The starting design is a 90-residue minibinder whose three helices lie against a largely helical surface of its target, a bacterial type II restriction endonuclease EcoO109IR domain-containing protein.

Target sequence: MNTSFGTQSQNMIVALGLASGSLIKGMDVEFIDKIDGRKKWCQLKAGPNTINSEDVAPLIQKFNAVANLARTNVIDLNNSDLVLGVLYAEEVQLSQHYKIINETYPVLVGQDLWHRLTGFELFYPKLIVSLNQMIFDLETETLLLDGATKLAKEIEESGLLS

Starting binder sequence: MSFKEFLEELKKFVKRKEKEESKYSDPNYEEGLVKIFVLYILSEGLKKIIRKLSKLEESGEPTPESILEVFKDFLEFANIFKELGKILKS

Predicted structure:
Amino acid sequence: MNTSFGTQSQNMIVALGLASGSLIKGMDVEFIDKIDGRKKWCQLKAGPNTINSEDVAPLIQKFNAVANLARTNVIDLNNSDLVLGVLYAEEVQLSQHYKIINETYPVLVGQDLWHRLTGFELFYPKLIVSLNQMIFDLETETLLLDGATKLAKEIEESGLLS
Amino acid sequence: MSFKEFLEELKKFVKRKEKEESKYSDPNYEEGLVKIFVLYILSEGLKKIIRKLSKLEESGEPTPESILEVFKDFLEFANIFKELGKILKS
Repeated sequence: MNTSFGTQSQNMIVALGLASGSLIKGMDVEFIDKIDGRKKWCQLKAGPNTINSEDVAPLIQKFNAVANLARTNVIDLNNSDLVLGVLYAEEVQLSQHYKIINETYPVLVGQDLWHRLTGFELFYPKLIVSLNQMIFDLETETLLLDGATKLAKEIEESGLLS
Repeated sequence: MSFKEFLEELKKFVKRKEKEESKYSDPNYEEGLVKIFVLYILSEGLKKIIRKLSKLEESGEPTPESILEVFKDFLEFANIFKELGKILKS
């Protein structure tokens, strides 16, 4: 997880006890899926635009390594227990790269992912609404986002006010 | 608004939201869990911005480019949630 908010999201998921940090190389978190009761080993991505074509094979190979280790050690682990989680996305936003991964290892996205993490079916839509409300409150009280946007636009339009 | 005034307003916002977070101290309920998650994510993200802006203030007058770079990730993340909000309403 490489973005500031993605890292903070993962930290909070672990701090709240919804998952644990993984002891397995290449996996971000482990959690008990609240829908099917099975333990999942998960690579996490914050949003839908974090995987390009060059990322697909390495990501699959990390899952393959875990599956091979489990077979060698006779651990009860199905390929469907190795999951790619996308925290802040809708299915419609996902590129073909995610569909390729999903042919072998489940890709859990948005509401489905958060339902499995929390046991609350509507946690994700409530989370998105609440985040948007907080961002609106921030802008209303500080003009932070408007100010930063106007500054960026002024730089682009003038090109070189410098 | 001056850069110093802007920074102070941001610090005030973070302090206020952290105080509100302490009022939602029951993470076992869904609504409380959502609110604590939201407050933590934004508050910690804004604290990083405040630290970077404070370093810019200490090193001299900040430039538009240096300020934009501090907010880059936050603006990208805020846009993600705006787009998701639109999708969920449709």

All structures and binding changes here come from a computational model judging predicted interfaces, and none is measured.

Binder helix 1 lies along target M134 to L144. Helix 2 sets F37, V38 and I41 against a mostly nonpolar surface that includes target F5, M12, W114 and L131. Helix 3 runs from target I155 to the patch around target Y88 and I128. This design is the first running best.

In trial 1, modeling suggests that K82V+L84M costs the binder much of its affinity. Beforehand, binder K82 makes a backbone hydrogen bond to target N132, and binder L84 nestles against target Y88, A89 and I128. The variant cannot be placed reliably on the target. Valine may disturb the helix, or methionine may fit the patch poorly.

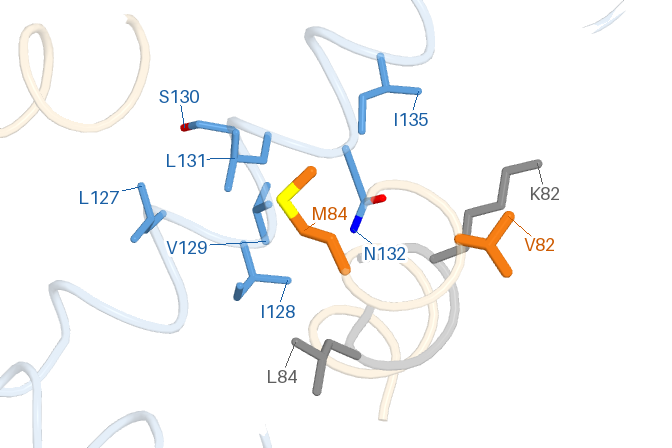
K82V+L84M is overlaid on the earlier pose, with old side chains gray, new ones orange, and target residues, including I128 and N132, blue. These views use one predicted model apiece and draw its polar contacts as dashes; the text goes by what most predictions agree on, which may be fewer bonds.

In trial 2, the computed effect of K48Y+I67M on binding is strongly unfavorable. Binder K48 originally hydrogen-bonds to target S4, while binder I67 rests on target L151. No dependable pose emerges for the variant, so the loss cannot be traced to either site.

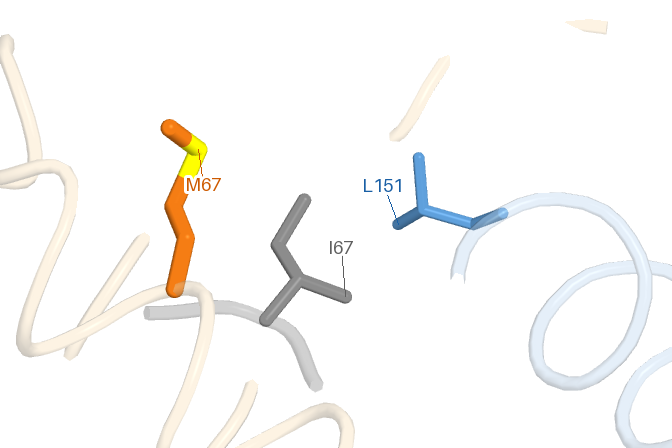
I67M is overlaid on the earlier pose beside target L151.

In trial 3, predicted binding after F81Y+I87A is worse than that of the running best. Binder Y81 keeps the phenylalanine's contacts with target Y88, I128, L131, N132 and I135. Binder A87, however, only grazes target E90, where isoleucine meets both E90 and Q93. Lost packing is a plausible cause, although putting a hydroxyl among nonpolar neighbors could also carry a cost.

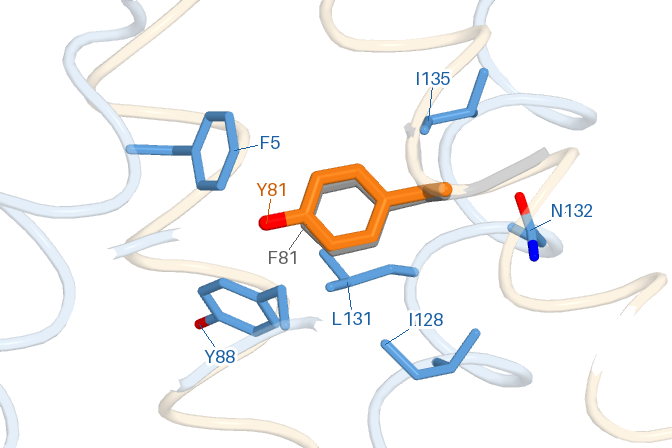
F81Y is shown among target Y88, I128, L131, N132 and I135.

For the I41L+L42M variant of trial 4, modeled binding deteriorates sharply. In the running best, binder I41 sits against target F5, Q8 and S9, and binder L42 against target M134. Both mutations preserve hydrophobicity, yet the variant finds no convincing placement, which suggests that side-chain shape matters in this part of helix 2.

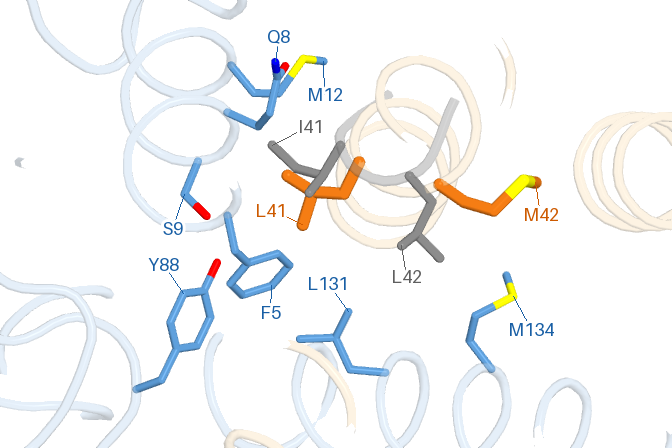
I41L+L42M appears with target F5, Q8, S9 and M134.

In trial 5, modeling suggests a large loss of affinity upon E30Y+F74M. Binder E30 forms a salt bridge with target K126 and a hydrogen bond to the backbone of target F123, while binder F74 touches target F5, L138 and L145. The variant's pose is uncertain. Tyrosine cannot supply the charge and methionine lacks the ring, so either change could be responsible.

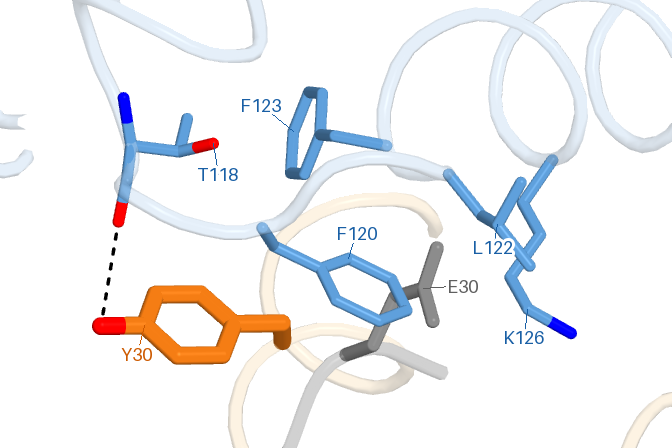
E30Y is shown near target F120, F123 and K126.

In trial 6, F6R+I41T has a highly unfavorable predicted effect on binding. Binder position 6 gives up target L144, and T41 keeps target F5 but loses Q8 and S9. The binder shifts, breaking the salt bridge from its R16 to target E141. Making two nonpolar contact residues more polar probably removes support for the original pose.

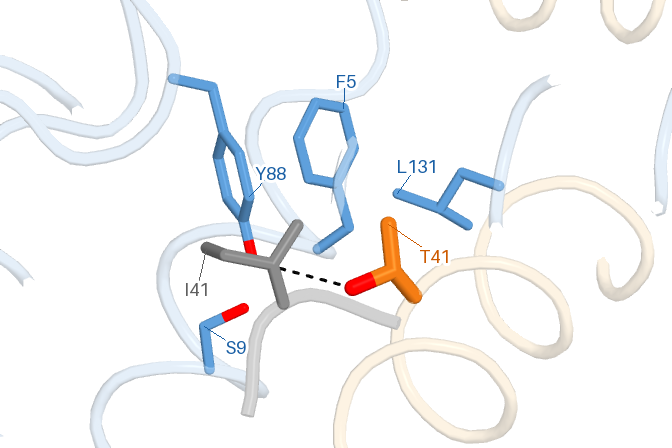
I41T is shown near target F5 and S9, with the old binder overlaid on the new pose.

In trial 7, computed binding after L68E+F77D is better than that of the running best. Binder E68 lets go of target A152. Binder D77 keeps the phenylalanine's contact with target F5, adds T3, and hydrogen-bonds to the backbone of target S4 and F5. Exposed amide groups at the start of a helix suit a carboxylate, so helix capping may explain the gain, though neither mutation is tested alone. Both are carried forward.

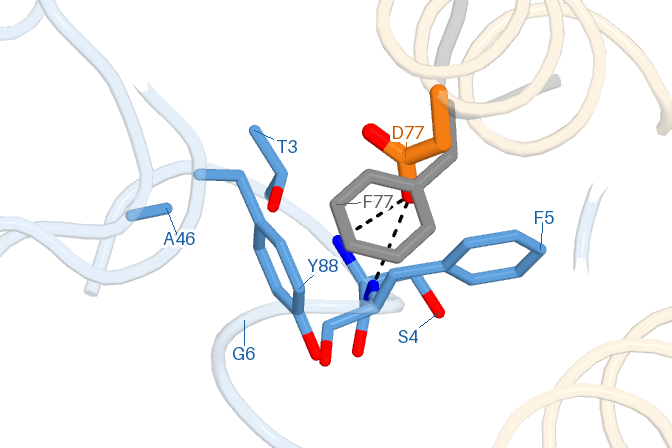
F77D appears beside target T3, S4 and F5.

For the R16Y+L42N variant of trial 8, binding is expected to deteriorate. Binder Y16 loses the arginine's salt bridge to target E141 and finds no lasting partner. Binder L42, which now meets target M134 and I135, gives way to a polar asparagine that reaches only M134. Either loss could matter, and the running best stands.

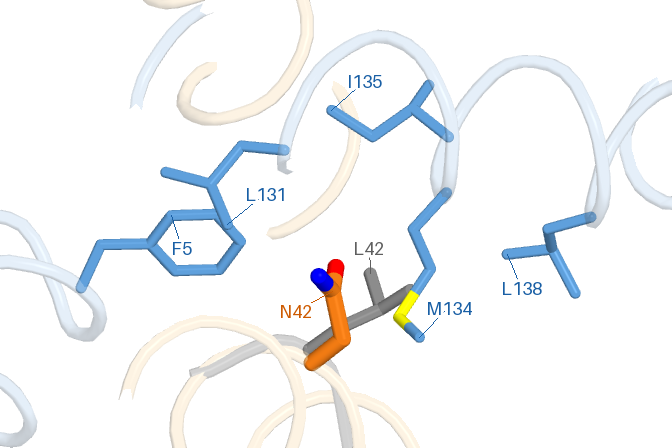
L42N is shown with target L131, M134 and I135.

In trial 9, modeling suggests that the binder roughly retains its affinity upon F13W+I41M. Binder W13 keeps target L138, E141 and T142, adding contact with M134 and a hydrogen bond to E141. Binder M41 stays on target F5 and trades L131 for Y88. New contacts do not guarantee a gain, and the pair is not kept.

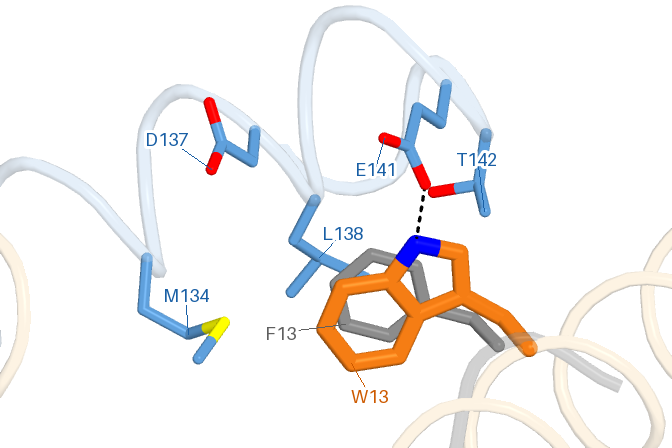
F13W is shown against target M134, L138, E141 and T142.

In trial 10, the modeled effect of L10Y+I87T on binding is unfavorable. The pose shifts, and binder position 10 leaves target L144 to brush target L16. Binder T87 holds target E90 but loses Q93. This echoes trial 3 and hints that position 87 benefits from isoleucine's bulk, although the tyrosine may be what displaces the binder.

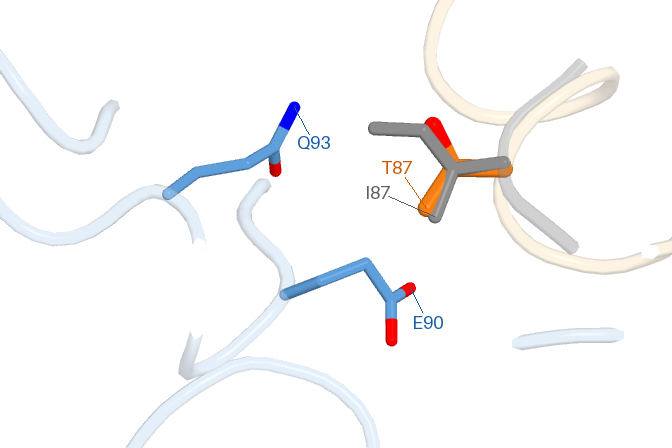
I87T appears beside target E90 and Q93.

In trial 11, predicted binding after P64Y+F71L surpasses that of the running best. Binder position 64 exchanges packing against target A152 for a light touch on I155, and binder L71 keeps target A148 but loses L144. Elsewhere, binder E9 gains target T142 and binder F13 gains target M134, while other helix 1 contacts disappear. These contacts do not readily explain the gain. Both mutations join the running best.

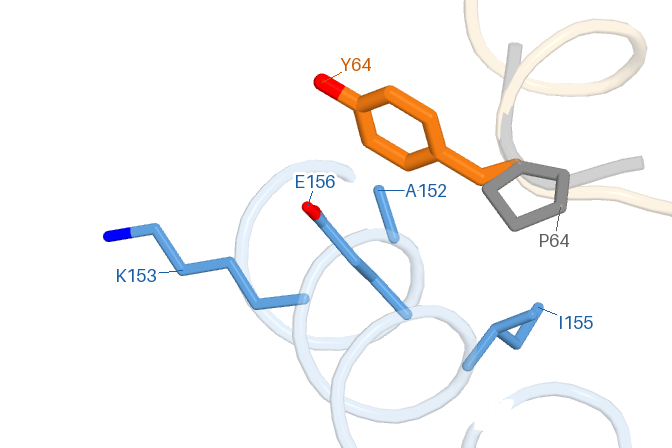
P64Y is shown near target A152 and I155.

For the K4R+L88V variant of trial 12, computed binding persists essentially unchanged. Binder position 4 has no consistent target partner with either side chain, and V88 touches target P125 and I128 just as leucine does. A smaller nonpolar residue seems adequate here, but neither mutation is adopted.

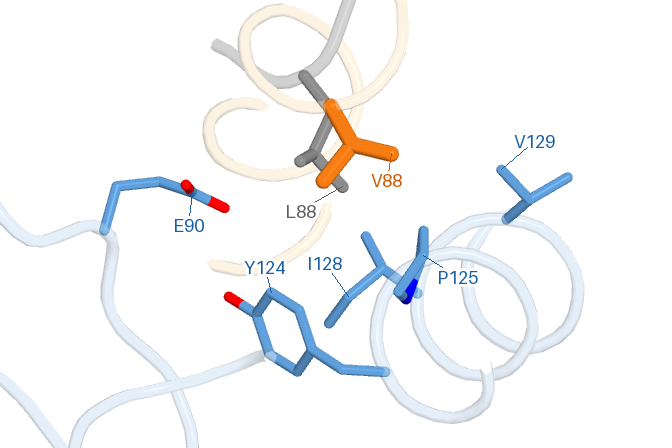
L88V appears with target Y124, P125 and I128.

In trial 13, modeling suggests that affinity stays about the same upon L75V+A78E. Shortening binder L75 removes its contact with target L145, while E78 lies against target I135 as alanine does. Both sites appear tolerant, unless opposing effects cancel. The running best is unchanged.

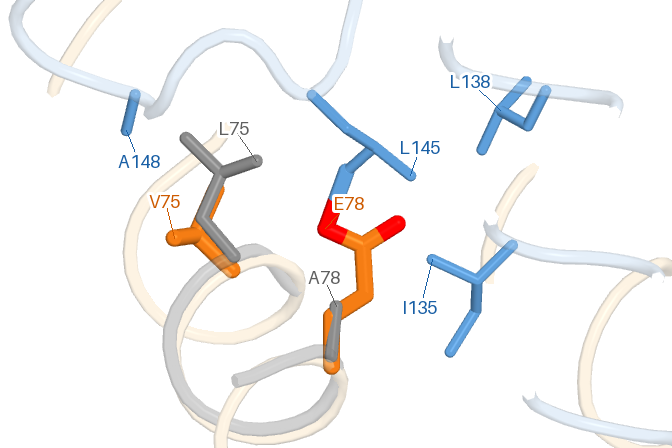
L75V+A78E is shown with target I135, L138 and L145.

In trial 14, the predicted effect of L10H+L84F on binding is severely unfavorable. The original binder leucines meet target L144 and the target's Y88, A89 and I128 patch, respectively, and the variant has no trustworthy pose. Each position has now figured in two losses, which suggests that leucine fits these sites, though always with a second mutation clouding the comparison.

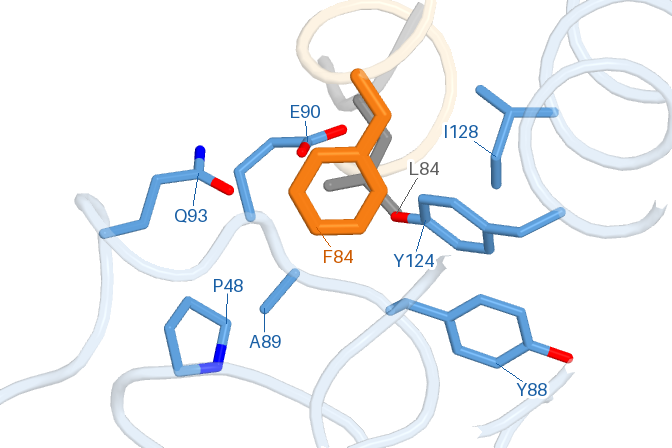
L84F is shown among target Y88, A89 and I128.

In trial 15, modeled binding after S2K+G45I is better than that of the running best. Neither original residue holds a steady contact at this stage. Binder K2 merely skims target L151, but I45 settles against target S4, F5 and Q8, and neighboring binder I41 regains target Q8 and S9. Filling the space left by glycine, perhaps while steadying helix 2, is the likelier explanation, though it is not isolated. Both mutations are kept.

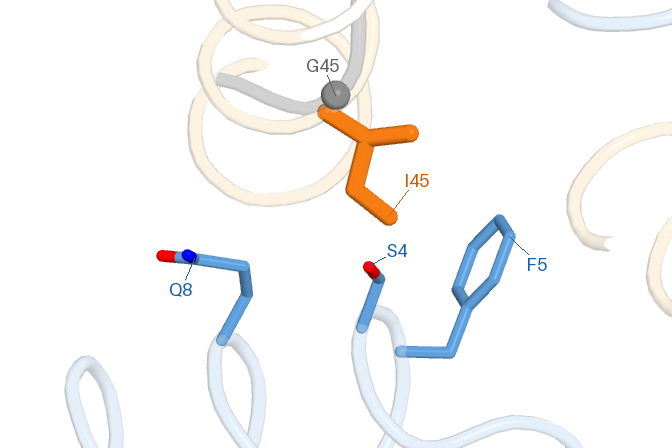
G45I appears against target S4, F5 and Q8.

The overall best design carries S2K+G45I+P64Y+L68E+F71L+F77D. It is predicted to bind far better than the start, through a confidently modeled interface.

Final binder sequence: MKFKEFLEELKKFVKRKEKEESKYSDPNYEEGLVKIFVLYILSEILKKIIRKLSKLEESGEPTYESIEEVLKDFLEDANIFKELGKILKS

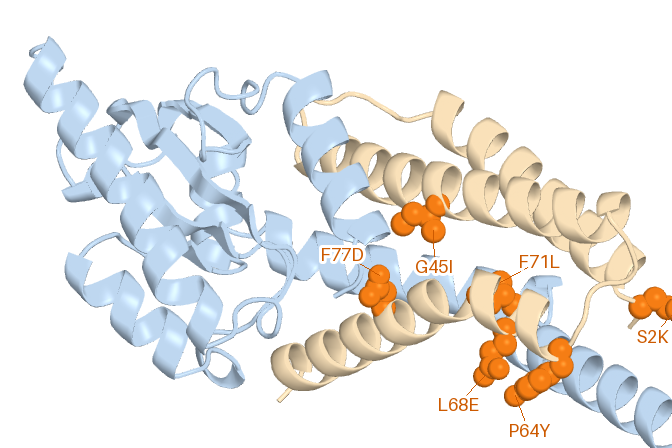
The final complex shows the target in pale blue and the binder in pale orange, with side chains that differ from the start as orange spheres.

Against this target, the predictions favor a well-fitted nonpolar core with polar partners at its edges. Binder F13, F37, F74 and F81 supply aromatic packing, while aliphatic I41, L42 and I45 gather around target F5. The favored design also keeps leucine at binder positions 10 and 84 and isoleucine at 87. At the edges, binder R16 pairs with target E141, binder E30 pairs with target K126, and a small acidic residue at binder position 77 hydrogen-bonds to the target's N-terminal segment, through N2 in the final model.

The predictions disfavor pairs of mutations that put polar residues at binder positions 6, 10, 41 or 42, remove those salt bridges, shrink I87 or replace L84. Even conservative swaps at 41 and 42 deserve caution, whereas positions 4, 75, 78 and 88 appear more forgiving. Because every trial changes two residues, each of these single-position preferences remains an inference.